Mutating a nanobody against a gamma-butyrobetaine hydroxylase-like domain

The nanobody covers a largely helical surface, where nonpolar patches lie among charged side chains. This surface belongs to the target, a gamma-butyrobetaine hydroxylase-like N-terminal domain-containing protein from unclassified Chloroflexota.

Target sequence: MHADRGAGTLEIEWPDGHRTVYDAPTLRWLCPCASCRGEAGMPGWLDSNPTLTPEQTRLVDAVLVGSYALCPTWADGHHTGIYPFERLREACPCPEDVARRAAAAEGGRR

Starting nanobody: QVQLVESGGGLVQVGGSLRLSCVVSGSVHLLLDLGWYRQAPGKRREMVADIYIGGTTDYAGSVKGRFTISRDNAKKTSYLQMNNVKPEDTGVYYCRLYNFETYWGQGTQVTVSS

Backbone model:
């Protein structure tokens, strides 16, 4: 897979040729780190559904963590989110993947 | 813990409009996909509209141009604006949330009268 930071976006090309594009605000909202999501029953900062600031949603850098994850750095200095590629692929916002997730939910319809 | 509460259902005349709301409450933090599904008597539950956290939408062909889905992430709410309703739109409308697990609301009845 190959990831590239664009003008306010993060683009990922997967081994099967699929492309995922995250705008920076969406990517920040997806941050999995303990400060944003909480741990051990404690609520995280994003649990309050805050309005994100421009600095909190401006992507400054993104580096690979081994072969399994991406770690963005934000203009507010936040850099603790380790985003597994599996999770980034599953959360892809494109219409095909939204439909795929909806189809997988059919098992819960009954 | 996690609850999806639909509102705005009811009786509406053919050609009229109705707005459904779904509020997500509980310990869920990431609202990845929000959607609306419906089930008419004797039919399977079918997708009406989906909206992803980044704003991308998808619609069933039977409602394109008539229904609009939107979301407010700060309020944990999705909306379905139903315009120019038809008798075929009658059914129970369910809100769906995906956040790596799938959650459903209990449904709200929409009845289109002639």
């Amino acid at each position: 897979m190959h990831a590239d930071r664009g003008a306010g976006t993060l683009e990922i090309e997967w081994p099967d040729g699929h492309r995922t594009v995250y705008d920076a605000p969406t990517l920040r909202w997806l941050c999995p780190c303990a400060s944003c999501r909480g741990e051990a029953g404690m609520p995280g900062w994003l649990d309050s559904n805050p309005t994100l600031t421009p600095e909190q949603t401006r992507l400054v850098d993104a580096v690979l963590v081994g072969s399994y994850a991406l770690c963005p750095t934000w203009a507010d200095g936040h850099h603790t989110g380790i985003y597994p590629f599996e999770r980034l692929r599953e959360a892809c916002p494109c219409p095909e993947d939204v439909a795929r997730r909806a189809a997988a939910a059919e098992g819960g319809r009954r | 813990q996690v609850q999806l509460v639909e509102s705005g259902g009811g009786l509406v005349q053919v050609g009229g409009s109705l707005r459904l709301s779904c509020v997500v409450s509980g310990s869920v933090h990431l609202l990845l996909d929000l959607g609306w599904y419906r089930q008419a008597p004797g039919k399977r539950r079918e997708m009406v509209a989906d909206i992803y956290i980044g704003g991308t939408t998808d619609y069933a062909g039977s409602v394109k141009g008539r229904f609009t889905i939107s979301r407010d992430n700060a309020k944990k709410t999705s909306y379905l604006q139903m315009n120019n309703v038809k008798p075929e739109d009658t059914g129970v409308y369910y809100c769906r949330l995906y956040n790596f697990e799938t959650y459903w609301g209990q449904g709200t009845q929409v009845t289109v009268s002639s």

All structures and outcomes here are computed, with each mutation's effect inferred from a predicted complex and never measured. Numbering is sequential along each chain and follows no antibody scheme. Residues belong to the nanobody unless marked as the target's, and CDR1 to CDR3 are its binding loops. Each trial mutates the running best, initially the starting nanobody, and is compared with it.

Trial 1. H29L and L32E alter CDR1, where H29 touches target R37 and hydrogen-bonds to target D47, and L32 rests on target A91. The pair comes out behind in the prediction, with no reliable pose. A lost hydrogen bond or a charge placed against alanine could be responsible.

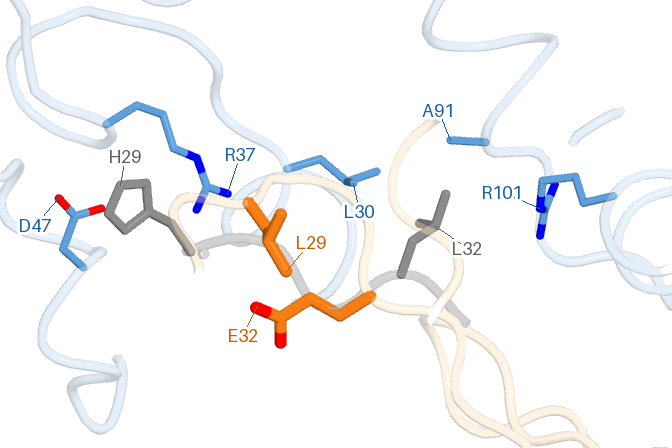
H29L and L32E near target R37, D47 and A91, with old side chains gray, new ones orange and target residues blue. In every panel, a dashed line is a polar contact in that particular model; the text follows the consensus of the predictions, so the two can differ.

Trial 2. Y52F removes the hydroxyl from a CDR2 tyrosine that hydrogen-bonds to the backbone of target A91 and lies against target A91, P93 and V98. Predicted affinity decreases, and the pose becomes uncertain. Since the ring remains, the hydroxyl's bond is the likely loss.

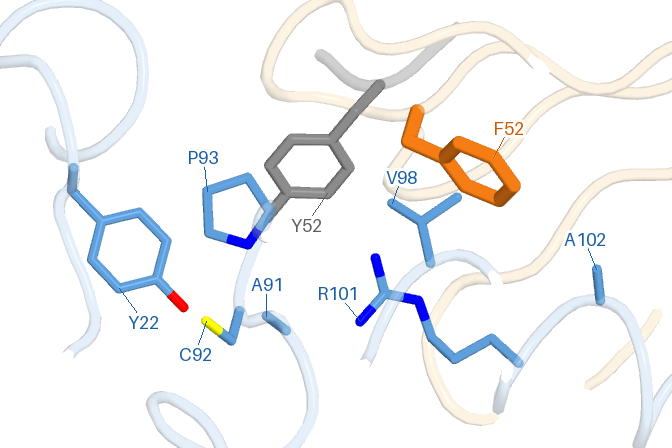
Y52F with target A91, P93 and V98.

Trial 3. Y98D replaces a CDR3 tyrosine that hydrogen-bonds to target E90 and leans on target R101. The variant falls behind in the prediction and cannot be placed reliably. Aspartate is much shorter and may also be repelled by target E90.

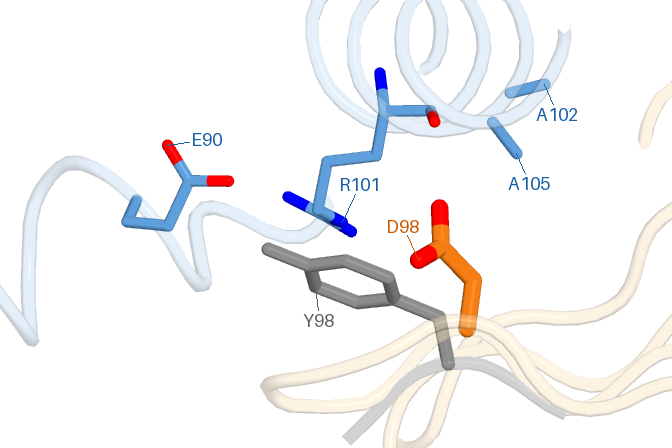
Y98D with target E90 and R101.

Trial 4. Y98H offers target E90 and R101 a smaller, polar ring in place of the tyrosine. Predicted affinity drops, leaving no dependable pose. Histidine can donate a hydrogen bond, but probably lacks the reach.

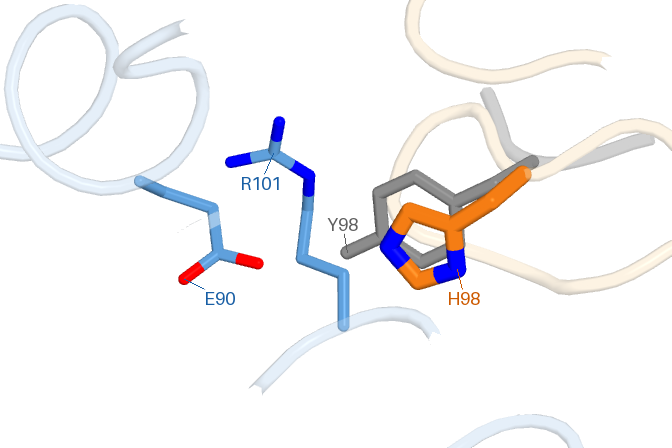
Y98H beside target E90 and R101.

Trial 5. Y98L puts a nonpolar side chain beside the same target pair, E90 and R101. It too comes out behind in the prediction, its placement uncertain. Together, these substitutions suggest that the site needs tyrosine's combination of length, ring and hydroxyl.

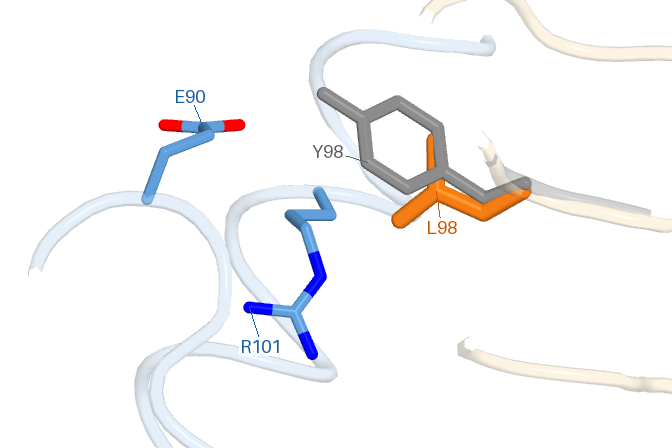
Y98L near target E90 and R101.

Trial 6. I53F enlarges a CDR2 side chain that sits against target T26 and W29. Predicted affinity increases, and this becomes the running best. F53 keeps both neighbors, and its ring plausibly fits the tryptophan better. Elsewhere, framework Y37 gains a hydrogen bond to the backbone of target A102 and touches target A105 and E106, while R96 leaves target A102, so a small overall shift may contribute.

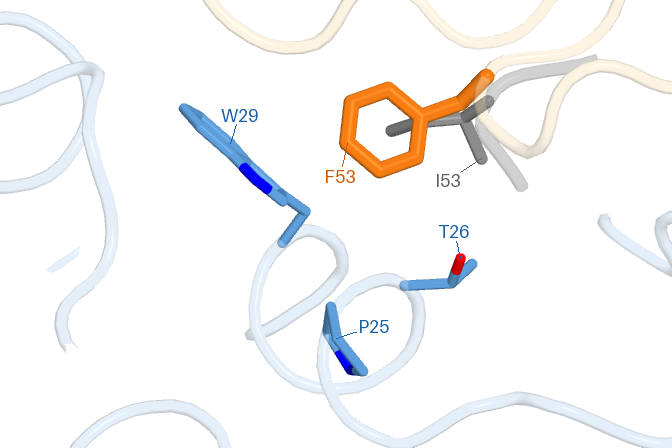
I53F with target T26 and W29.

Trial 7. T56D and D58N change CDR2, where T56 hydrogen-bonds to the backbone of target P93 and touches target P95 and V98, and D58 meets target A99. Predicted affinity falls sharply, and no trustworthy pose emerges. Aspartate normally cannot donate a bond to a backbone carbonyl and suits nonpolar neighbors poorly, though D58N may share the blame.

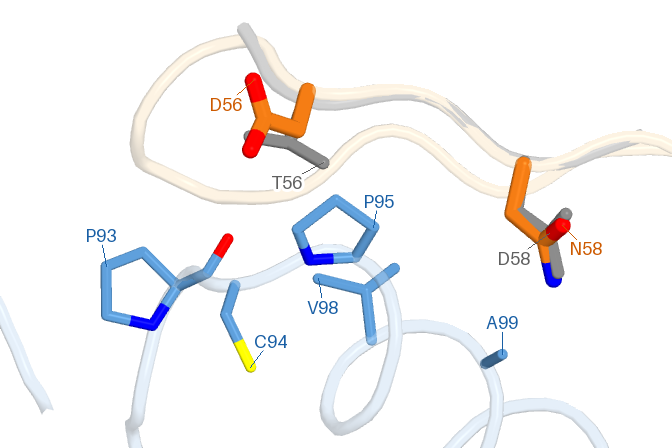
T56D and D58N with target P93, P95, V98 and A99.

Trial 8. G54T and R96K arrive together. In CDR2, G54 grazes target T26; in CDR3, R96 hydrogen-bonds to the backbone of target R101 and touches target A105. The pair comes out ahead in the prediction and is carried forward. T54 now rests against target T26, whereas K96 only skims target R101, A102 and A105, and T56 loses its bond to target P93. The added threonine contact may outweigh these losses, but this trial cannot separate the mutations.

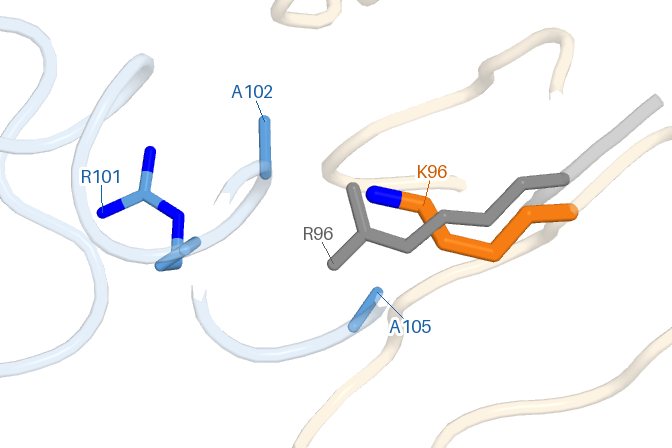
R96K with target R101, A102 and A105.

Trial 9. D33L removes the charge from a CDR1 aspartate that forms a salt bridge with target R101. The variant lands far behind in the prediction, without a credible pose. Leucine cannot pair with arginine, so that charge interaction is probably important.

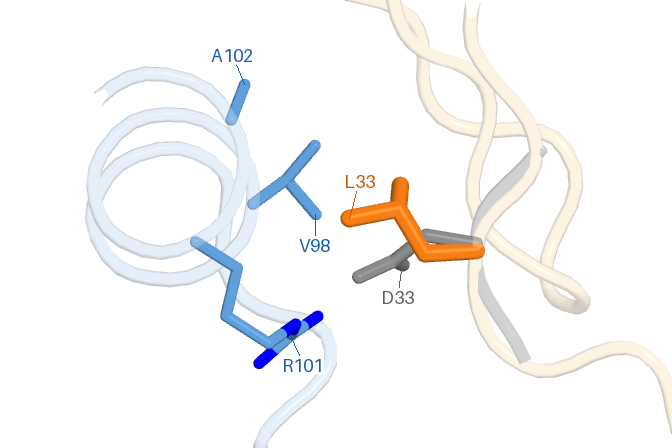
D33L with target V98, R101 and A102.

Trial 10. K96R restores arginine where lysine only brushes target R101, A102 and A105. Predicted affinity rises, giving a new running best. R96 regains its bond to the backbone of target R101 and its contact with target A105, probably through its longer reach. This design differs from that of trial 6 only by G54T, which can now be credited with the gain in trial 8.

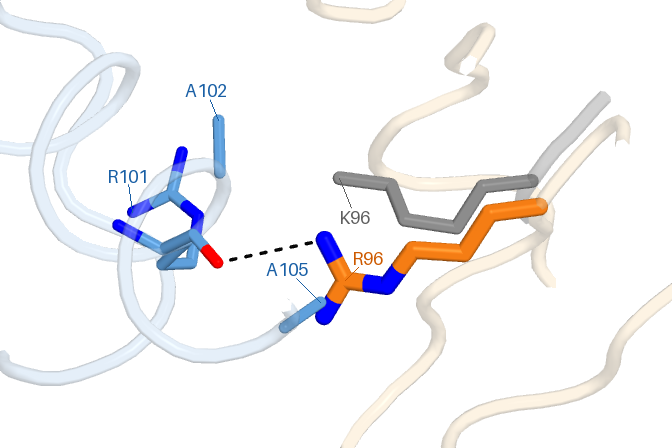
K96R beside target R101, A102 and A105.

Trial 11. D58I makes the CDR2 residue touching target A99 nonpolar. Predicted affinity is essentially unchanged, and the mutation is not kept. I58 reaches target V98 as well, as does D50, but T56 loses that contact, and hydrogen bonds from H29 to target R37 and from R45 to target A105 disappear. Gains and losses may cancel.

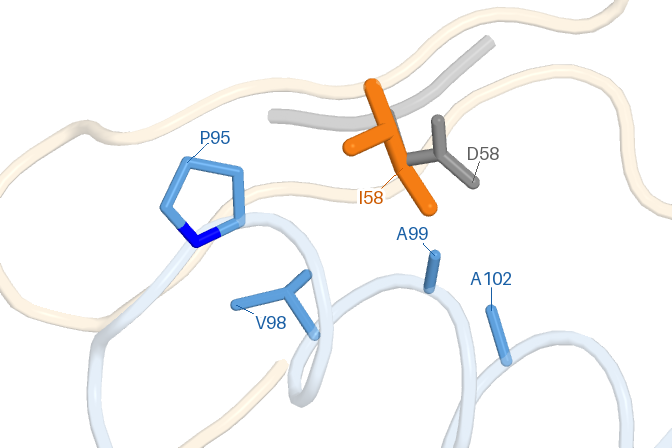
D58I with target V98 and A99.

Trial 12. Y52L replaces the tyrosine that bonds to the backbone of target A91 and now touches target P93, V98 and R101. Predicted affinity decreases steeply. The nanobody adopts a different pose, with L52 merely grazing target R5 and E13. Taken with Y52F, this suggests that both hydroxyl and ring help hold CDR2 in place.

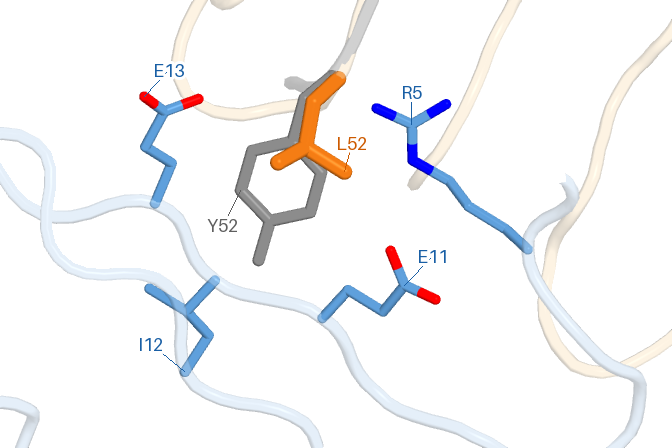
Y52L with target R5 and E13.

Trial 13. D50E lengthens a CDR2 residue touching target A102, and R96M replaces the arginine that bonds to the backbone of target R101 and meets target A105. The pair comes out far behind in the prediction, with its pose unresolved. Methionine cannot supply that bond, but the lysine design kept a pose without it, so crowding by glutamate or loss of the positive charge may also matter.

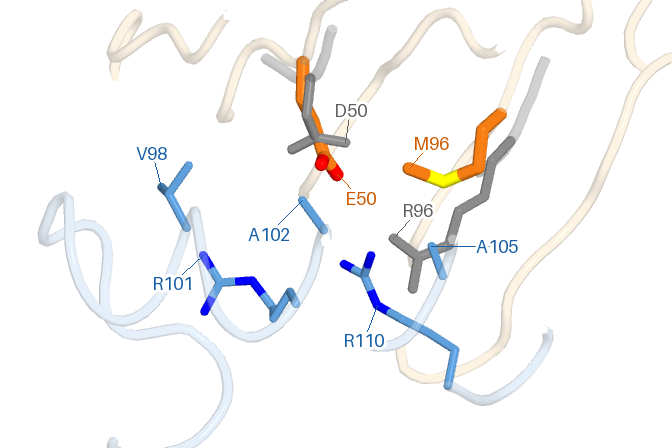
D50E and R96M with target R101, A102 and A105.

Trial 14. L30F, D33E and D58I are combined. The nanobody's L30 touches target W29, L30 and R37, D33 pairs with target R101, and D58 meets target A99. Predicted affinity increases, and all three join the running best. F30 lies against target W29 and L30, E33 keeps the salt bridge while also lying along target R101, and I58 covers target V98 and A99. H29 moves from target R37 toward target W29, D47 and S48. D58I alone was neutral, so the gain probably involves the larger ring, the longer acid or the combination.

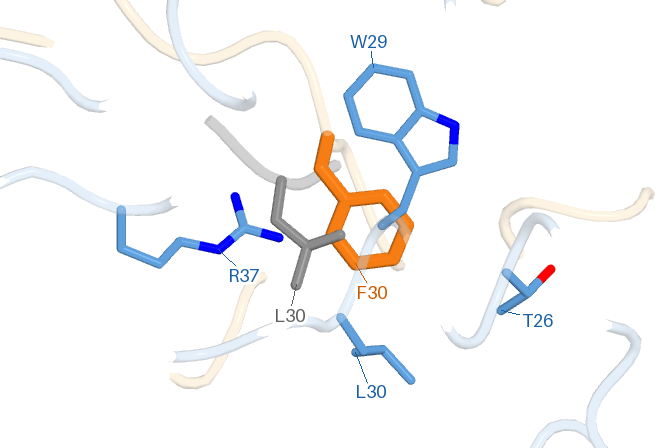
L30F with target W29, L30 and R37.

Trial 15. H29P replaces a histidine that now hydrogen-bonds to the backbone of target D47 and touches target W29 and the stretch from D47 to P50. The prediction comes out about level, so histidine stays. P29 makes only glancing contact with target R37 and D47. The histidine's contacts apparently add little, or proline compensates by stiffening the loop.

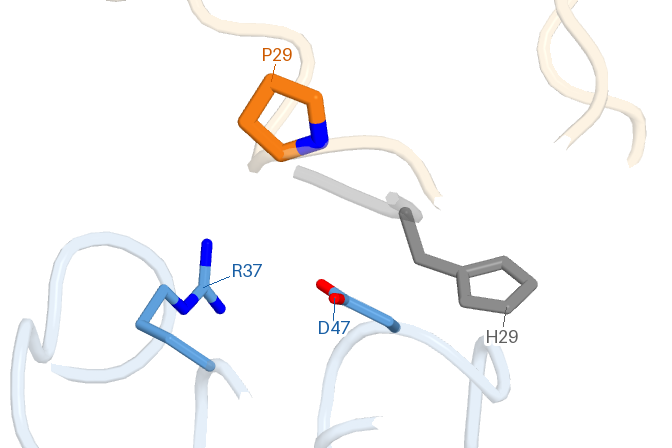
H29P with target R37 and D47.

Trial 16. I58Y places a large ring where isoleucine covers target V98 and A99. The variant comes out behind in the prediction. Y58 hydrogen-bonds to the backbone of target P93 and touches target P95 and V98, while H29 loses contact with target W29 and S48. The bulk may nudge the nanobody aside, but the contacts do not clearly explain the loss.

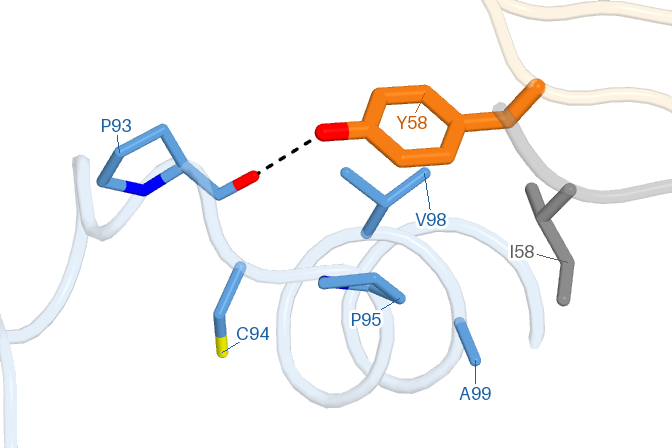
I58Y with target P93, P95, V98 and A99.

Trial 17. F100S shrinks a CDR3 residue nestled among target L30, R87, E90 and A91. Predicted affinity decreases greatly. S100 hydrogen-bonds to target R87, but the ring's packing is gone, and H29 and D50 also lose contacts. A small polar group evidently cannot replace that buried surface.

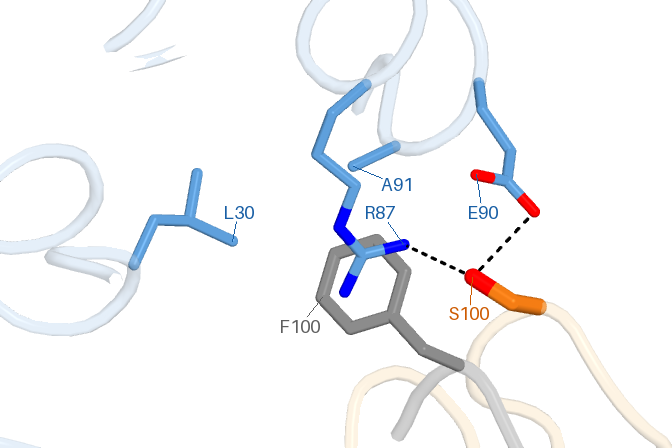
F100S with target L30, R87, E90 and A91.

Trial 18. S27N alters a CDR1 serine that only skirts target P43, D47 and S48. Predicted affinity holds about steady, and serine is retained. N27 touches target P43 and hydrogen-bonds to target S48, while D50 loses target V98. A bond at this edge may be worth little more than the bonds to water it replaces.

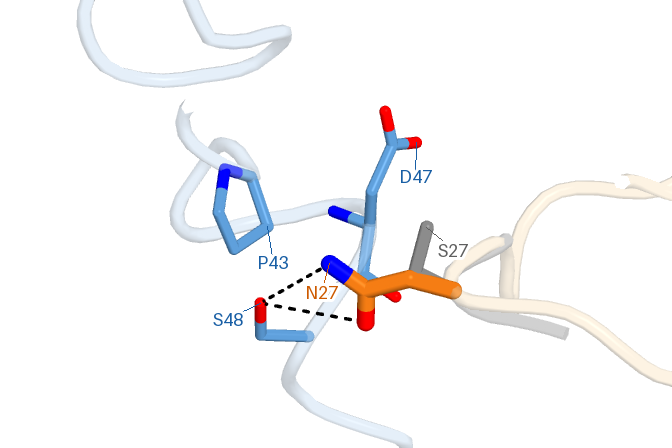
S27N with target P43, D47 and S48.

The overall best is the design from trial 14, carrying L30F, D33E, I53F, G54T and D58I. It is far ahead of the start in the prediction, and its interface is modelled with confidence.

Final nanobody: QVQLVESGGGLVQVGGSLRLSCVVSGSVHFLLELGWYRQAPGKRREMVADIYFTGTTIYAGSVKGRFTISRDNAKKTSYLQMNNVKPEDTGVYYCRLYNFETYWGQGTQVTVSS

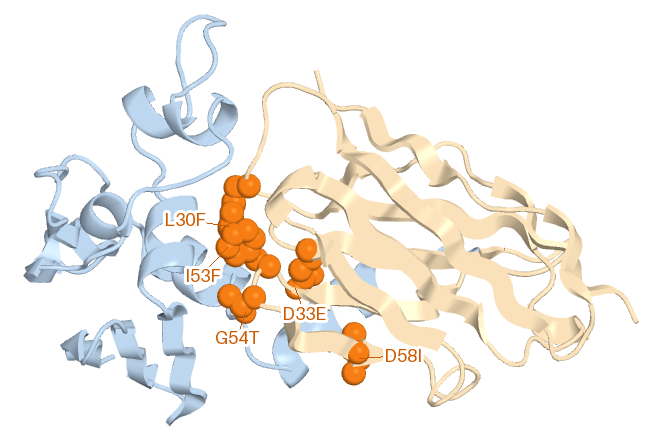
The final complex, with the target pale blue, the nanobody pale orange and side chains that differ from the start as orange spheres.

Against this target, the predictions favor an interface carried by aromatic residues and a salt bridge: Y52 bonding to the backbone of target A91, Y98 reaching target E90, F100 filling the space among target L30, R87, E90 and A91, and an acid at position 33 facing target R101. They prefer phenylalanine at 53 beside target W29, arginine over lysine at 96, and threonine over glycine at 54, although T54 shows no clear contact in the final model. F30 and E33 are supported only as part of a combination. Positions 27 and 29 tolerate asparagine and proline respectively, and 58 accepts aspartate or isoleucine better than tyrosine.

The predictions argue against replacing either key tyrosine, shrinking F100 or removing the charge at 33. They also disfavor the pairs H29L with L32E, T56D with D58N, and D50E with R96M. A new hydrogen bond is not enough by itself, since those made by N27, Y58 and S100 bring no predicted gain.